The target was an ArsR family transcriptional regulator from Faecalicoccus.

Target sequence: MSKVDNSLQEACKKRIEDLRKDFLSLRTVFLALGDETRQLILLTLLEQEPKELRVNELAQHTYLSRPDVSHHLQILKNAGLLELRKEGTKNYYSIKKETMIFYQMKEMFSKIECTIRDKQNQDQ

Starting minibinder: EEEEEEEEEEEEKFRRRRRIAIALLKFLRDFGIELNEYQRIVLEIFASGDGDDDMAEDLLDVLQQLKKELRPDTFEALMKVVREELEEEEEEEE

Modelled complex:
Amino acid sequence: MSKVDNSLQEACKKRIEDLRKDFLSLRTVFLALGDETRQLILLTLLEQEPKELRVNELAQHTYLSRPDVSHHLQILKNAGLLELRKEGTKNYYSIKKETMIFYQMKEMFSKIECTIRDKQNQDQ
Amino acid sequence: EEEEEEEEEEEEKFRRRRRIAIALLKFLRDFGIELNEYQRIVLEIFASGDGDDDMAEDLLDVLQQLKKELRPDTFEALMKVVREELEEEEEEEE
Repeated sequence: MSKVDNSLQEACKKRIEDLRKDFLSLRTVFLALGDETRQLILLTLLEQEPKELRVNELAQHTYLSRPDVSHHLQILKNAGLLELRKEGTKNYYSIKKETMIFYQMKEMFSKIECTIRDKQNQDQ
Repeated sequence: EEEEEEEEEEEEKFRRRRRIAIALLKFLRDFGIELNEYQRIVLEIFASGDGDDDMAEDLLDVLQQLKKELRPDTFEALMKVVREELEEEEEEEE
């Protein structure tokens, strides 16, 4: 086998290992986003920027009980997608302002696309 | 200054609700009392520290439901746990 074939195989192995790490690091994010209600909550928060929302306001937008909304908010917050600001006895929720999560997802999808393309070229 | 004093009082309300919810969950678990999903979620939210004033009514609803569902002596034992948490908190403040 030529040195070029070995270099391509090693680059592909490296990219697969990087993808393994990406999936592990983003697992909680994918689980949090894989729910219709949490998608609606995220879109509502994005639409209302820069206004921060409380549980009552989000419950009005989602037709869910306050505890159900708060539970979904905890899942999103724990995934690193939301931030919670406490003011006295009041909780205010918003999209986490400085997160690399969406950039990391973009980079991961780019690696998947490149790997598929590279393997198609090798089969020829 | 008045704003700082009010803020400390409200933060204490958060901590109190959290400690009560933790104690309630422990009591209910220790006594093998099963909670419905609403009751469990409300208590877990307060135990996590994320229960705010919007949800205060839901916490009261859970206690009222448990009052109707439990034997009177069991509910009184539950409320003794709540009162002990309130008394313990007062001693720490002094």

Every structure and outcome here was computed by a predictive model, and binding was never measured.

The first variant was D54P. Binder D54, on helix 3, had formed a salt bridge with target R54 and hydrogen-bonded to target N56, while its backbone bonded to target R66. The substitution was predicted to be very harmful, and the binder could not be placed reliably. Proline has neither a charge nor a backbone NH, so it probably could not sustain this network.

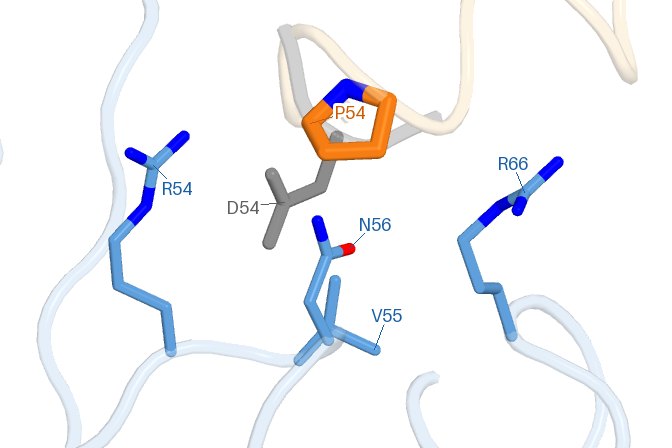
Binder D54P near target R54, V55, N56 and R66, with the old side chain gray, the new one orange and target residues blue. These views use one predicted model apiece and draw its polar contacts as dashes; the description keeps to bonds found in a majority of the models.

D54K replaced the same salt-bridging aspartate with lysine. It scored far below the starting design, which remained the incumbent, and its placement was also uncertain. A positive charge between two target arginines would be expected to repel them.

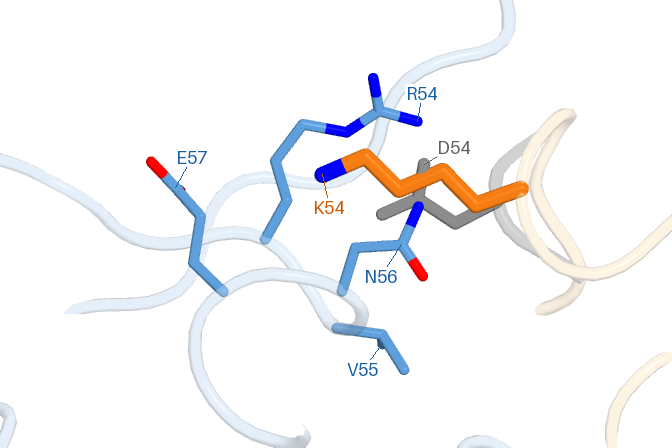
Binder D54K laid onto the earlier pose, near target R54, V55, N56 and E57.

Next came E37R+D54E+M55L. Binder E37 had no stable contact, D54 held its polar network, and M55 lay against target R66, P67 and S70. Predicted binding was stronger, and this became the incumbent. R37 formed a salt bridge with target D68, E54 kept the network and added a hydrogen bond to the backbone of target V55, and L55 gave up S70. Better charge pairing and a longer reach may both have helped, but their shares were not separable.

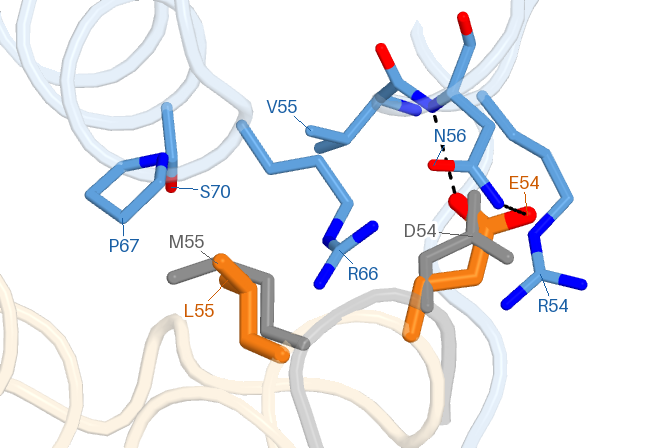
Binder D54E+M55L near target R54, V55, N56, R66, P67 and S70.

I41W enlarged a helix 2 residue that rested on target P67. It was inferior by the score and was dropped. The tryptophan reached target D68 and hydrogen-bonded to H71, but both it and binder I45 lost P67. Its bulk may have disturbed the fit around that proline.

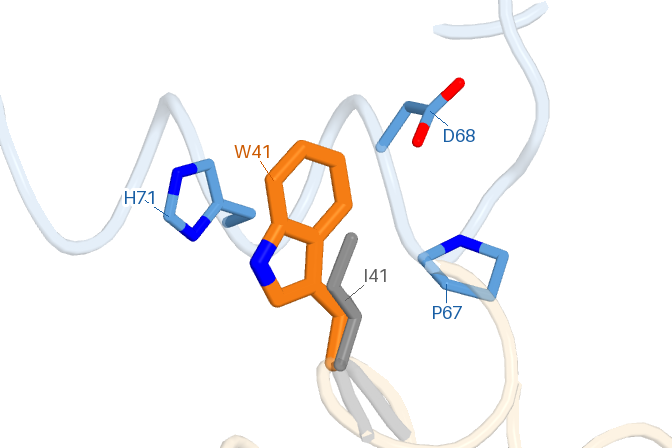
Binder I41W near target P67, D68 and H71.

F14M changed a helix 1 residue touching target T89. It was predicted to be helpful and was carried forward. Methionine kept that contact, and binder E10 picked up target G88. A flexible side chain may settle against this loop more easily than a rigid ring.

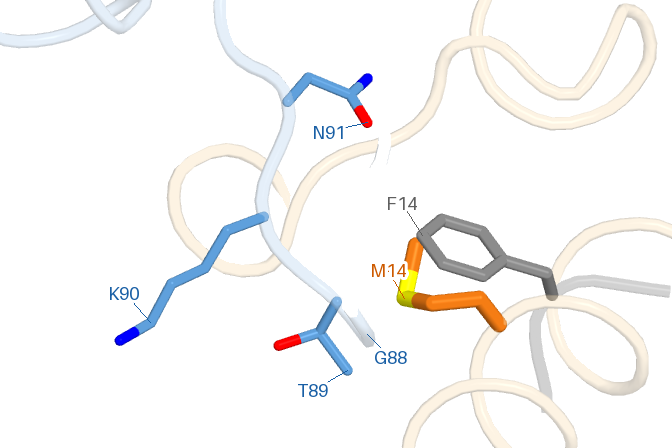
Binder F14M near target G88, T89, K90 and N91.

In E10Q+D50Y+D52H, three binder acids were replaced. E10 had touched target G88 and T89. In the loop between helices 2 and 3, D50 had hydrogen-bonded to target Q74 and paired with K77, while D52 paired with target R54. The variant scored far below the incumbent, with no dependable binding arrangement. Stripping negative charge from a loop facing basic residues was the likely cost.

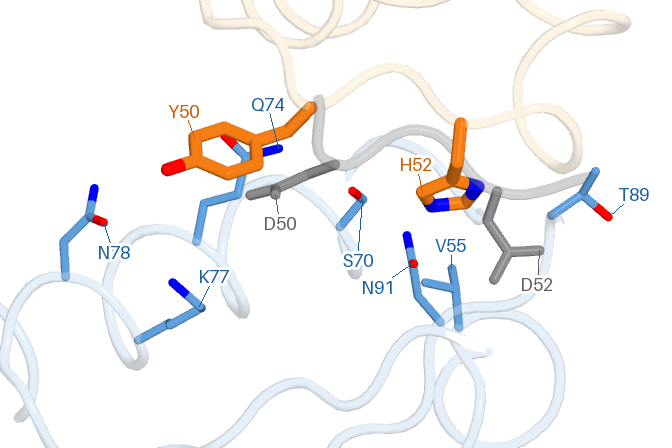
Binder D50Y+D52H near target Q74, K77, T89 and N91.

D53R+E54A+E57R altered the binder's salt-bridge partners for target R54 (D53 and E54) and R66 (E57). Predicted binding was much weaker, and the model could not settle on a complex. The new arginines presumably faced like charges, and alanine could not replace the bonds of the glutamate side chain.

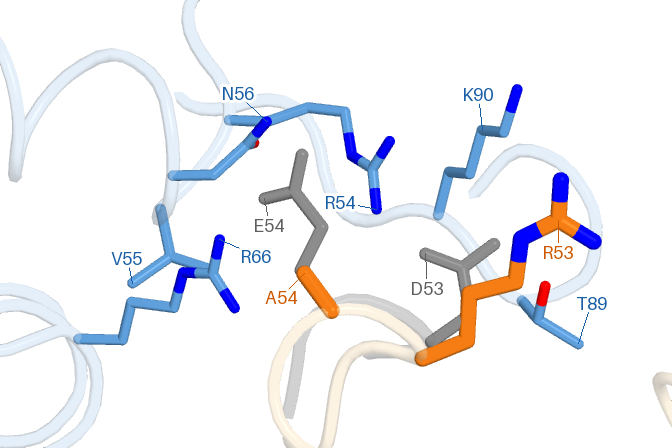
Binder D53R+E54A near target R54, N56, R66 and T89.

E11N+I41L+D53E changed binder residues touching target G88, P67 and H71, and R54 and T89, respectively. It was predicted to be harmless but no improvement, so the incumbent stayed. L41 added target D68, whereas N11 only grazed G88 and E53 lost the R54 salt bridge and a hydrogen bond to T89. Gains and losses may have cancelled.

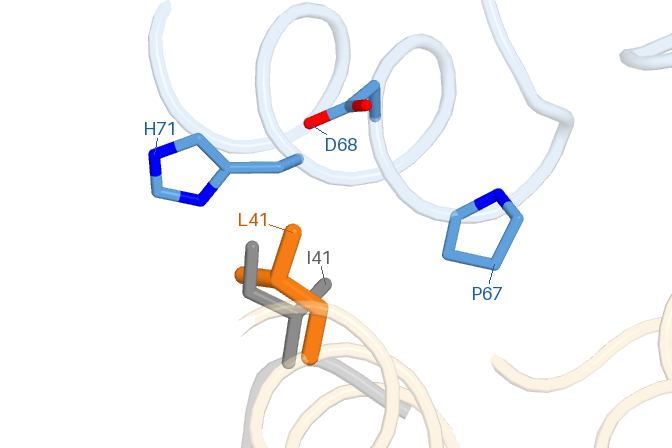
Binder I41L near target P67, D68 and H71.

I41L+L63I paired the same change beside target P67 and H71 with one at binder L63, which had no stable target contact. This variant scored above the incumbent and replaced it. Leucine again added D68 and, unlike tryptophan, kept P67. Its shape probably suited the patch, although I63, still out of contact, could have contributed indirectly.

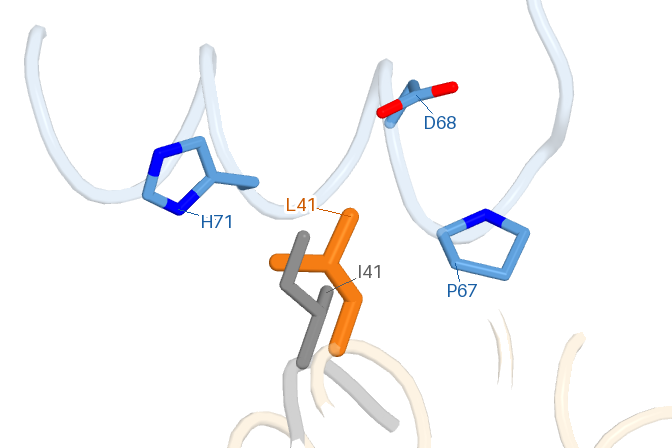
Binder I41L near target P67, D68 and H71.

Then came E10T+K13P+D50H. Binder E10 lay against target G88 and T89, K13 brushed T89, and D50 bonded to Q74 and K77. The set was predicted to be harmful and was discarded. Histidine still touched Q74 but lost both side-chain bonds, and T10 made only faint contact. Those losses could explain the result, as could a proline straining helix 1.

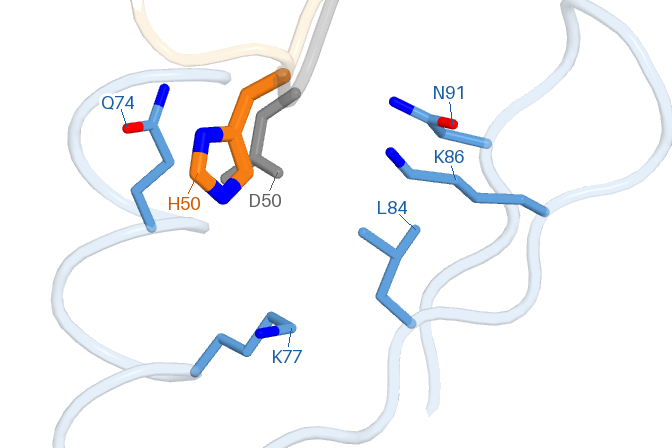
Binder D50H near target Q74, K77, L84, K86 and N91.

In E10D+V42A+K80R, binder E10 had touched target G88 and T89, V42 had touched P67, and K80 had no steady partner. The variant was superior by the score and became the incumbent. The shorter residues kept their contacts, and R80 gained none. Binder Y38 reached target S65, E54 leaned on V55, and I45 traded P67 for Q74. Smaller side chains may have let the binder reseat, though no single substitution could be credited.

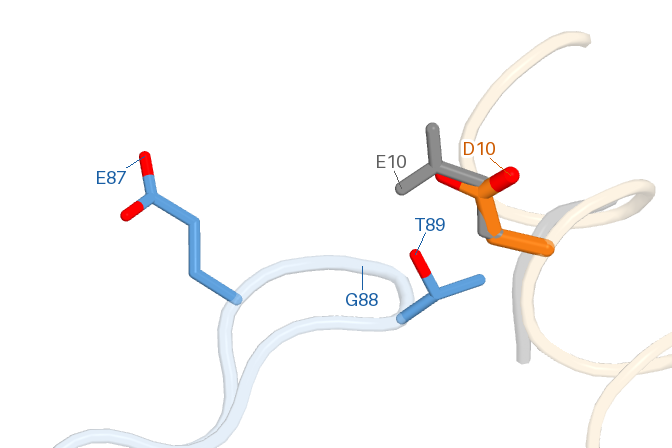
Binder E10D near target E87, G88 and T89.

R37F+L41M+E54I changed the binder's salt bridge to target D68, its leucine over P67, D68 and H71, and the glutamate bonded to R54, V55 and N56. It scored far below the incumbent. F37 merely lay against D68, M41 lost that residue, and I54 retained only a touch on N56. Hydrophobic side chains apparently could not stand in for the charged ones.

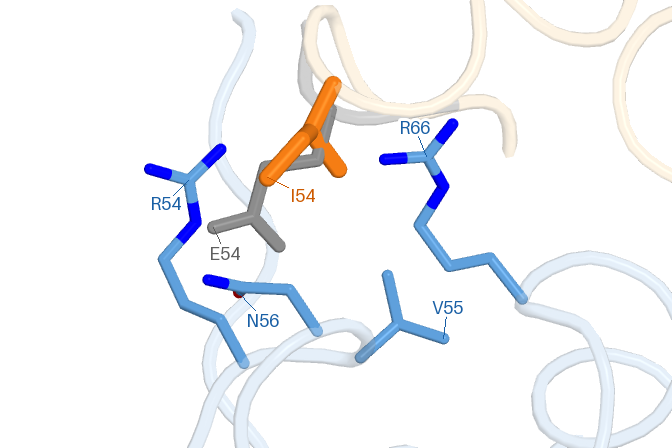
Binder E54I near target R54, V55, N56 and R66.

With A42V+I45V+E57R, the binder residues at stake were A42 on target P67, I45 on S70 and Q74, and E57 paired with R66. Predicted binding was weaker, and the incumbent stayed. V42 kept P67, but V45 fell short of Q74 and R57 found no steady partner. The lost salt bridge and reduced packing were both plausible causes.

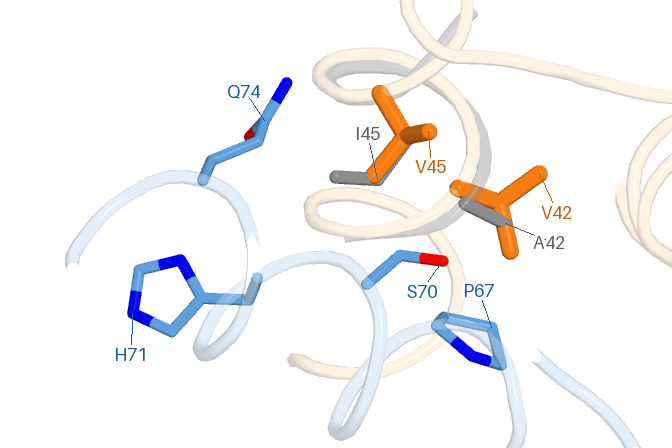
Binder A42V+I45V near target P67, S70, H71 and Q74.

R37V+D50S+D53P replaced the binder residues paired with target D68, K77 and R54. This was far inferior by the score, and the binder's position became unreliable. None of the replacements could form a salt bridge, and proline may also have disrupted the backbone bond to target T89.

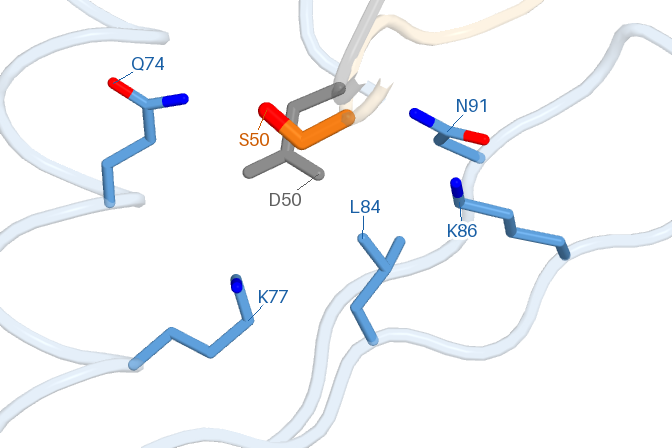
Binder D50S laid onto the earlier pose, near target Q74, K77, L84, K86 and N91.

E6Q+D50F combined a change at binder E6, which had no stable contact, with one at the aspartate bonded to target Q74 and K77. It was predicted to be very harmful. Q6 stayed out of contact, while phenylalanine nestled among target L73, Q74, K77, L84 and Y93. That broader packing apparently did not repay the lost polar bonds.

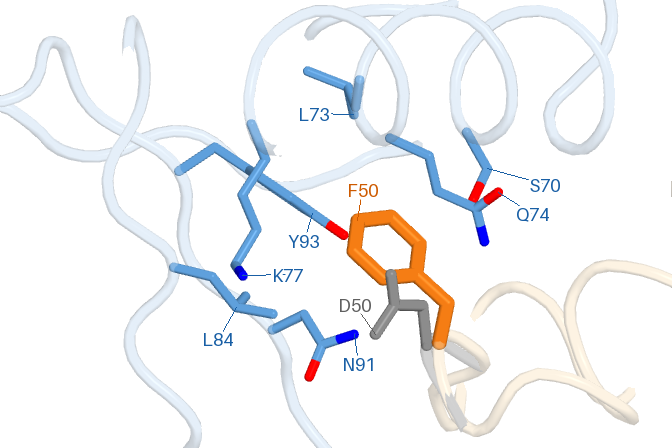
Binder D50F near target L73, Q74, K77, L84 and Y93.

D50F was then made alone, again replacing the partner of target Q74 and K77. It too scored far below the incumbent, so E6Q was not needed for the drop. The ring made the same contacts, and binder I45 again slipped from Q74 to P67. Despite the hydrophobic residues nearby, this site seemed to prefer a carboxylate.

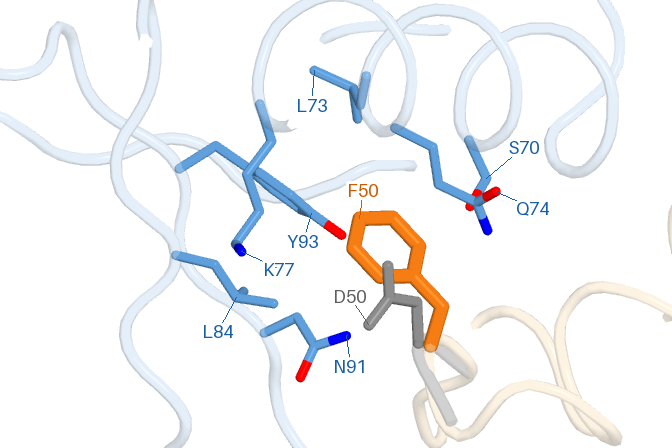
Binder D50F near target L73, Q74, K77, L84 and Y93.

In R37E+I45A+D58E, binder R37 had paired with target D68, I45 had covered S70 and Q74, and D58 had paired with R66 beside P67. Predicted binding was much weaker. E58 preserved its contacts, but E37 put a like charge near D68, A45 scarcely reached S70, and binder D50 lost Q74. Repulsion and thinner packing on helix 2 were the likelier causes.

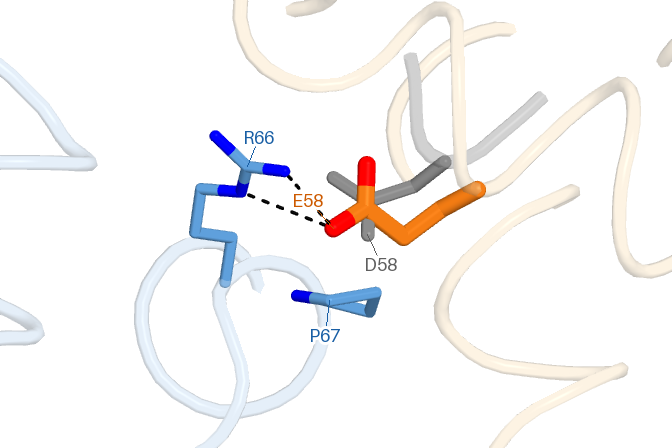
Binder D58E near target R66 and P67.

D10E+D50F+E54D changed the binder's contacts with target G88 and T89, with Q74 and K77, and with R54, V55 and N56. The variant was far inferior by the score. E10 kept its contacts, F50 again lacked the aspartate's side-chain bonds, and D54 lost the hydrogen bond to the N56 side chain. Since D50F alone had been very harmful, little could be concluded about the other two.

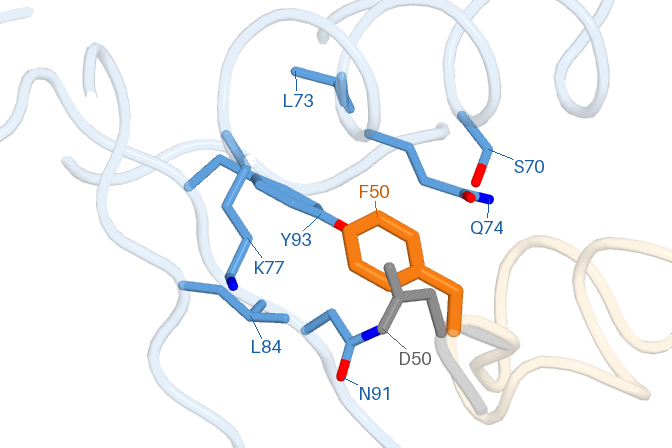
Binder D50F near target Q74, K77 and Y93.

D10E+R37E+E54D restored three starting residues, replacing the binder's D10 on target G88 and T89, R37 on D68, and E54 on R54, V55 and N56. It scored far below the incumbent. E10 held its contacts, but the D68 salt bridge vanished, and D54 lost V55 and the bond to the N56 side chain. This supported the value of R37 and E54 without separating them.

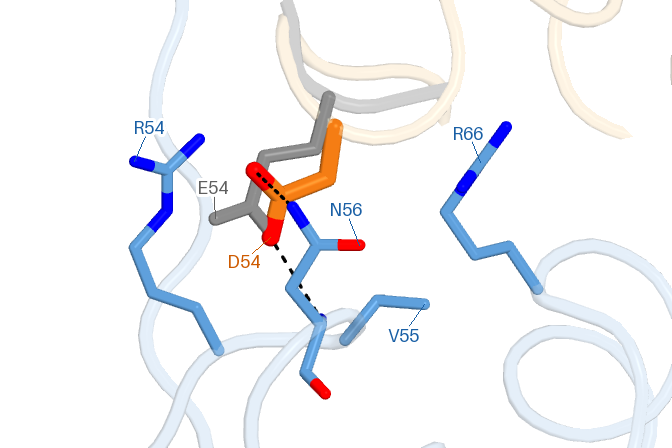
Binder E54D near target R54, V55, N56 and R66.

The best design overall was therefore the incumbent established by E10D+V42A+K80R. It carried E10D+F14M+E37R+I41L+V42A+D54E+M55L+L63I+K80R, had a confidently modelled interface, and scored far above the start.

Final sequence: EEEEEEEEEDEEKMRRRRRIAIALLKFLRDFGIELNRYQRLALEIFASGDGDDELAEDLLDVIQQLKKELRPDTFEALMRVVREELEEEEEEEE

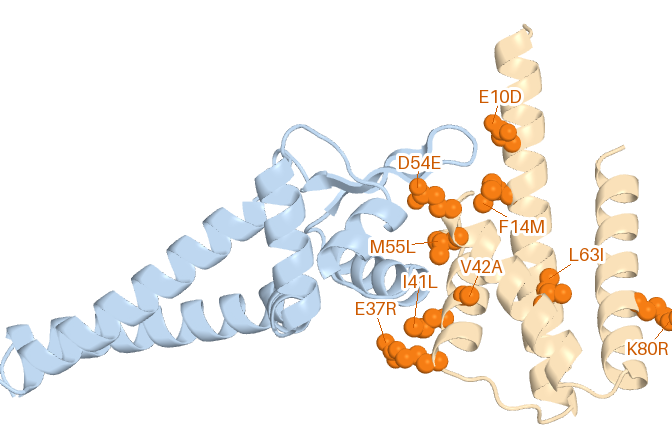
The final complex, with the target pale blue, the binder pale orange and side chains that differ from the start as orange spheres.

For this target, the predictions favored an acidic stretch running from the binder's loop into helix 3. That meant aspartate at 50 for target Q74 and K77, aspartates at 52 and 53 for R54, and acids at 57 and 58 for R66. Position 54 called for a carboxylate, probably best as glutamate, reaching target R54, V55 and N56. The clearest single-substitution evidence was at 50 and 54.

On helix 2, they favored arginine at 37 opposite target D68 and modest aliphatic side chains along the surface from P67 to Q74: leucine at 41, alanine at 42 and isoleucine at 45. These preferences came mostly from combined substitutions. On helix 1, methionine at 14 suited target T89 better than phenylalanine.

They disfavored basic residues facing the target's arginines, proline at 54, tryptophan at 41, and trading a salt bridge for hydrophobic contact, even where the new side chain touched more of the target.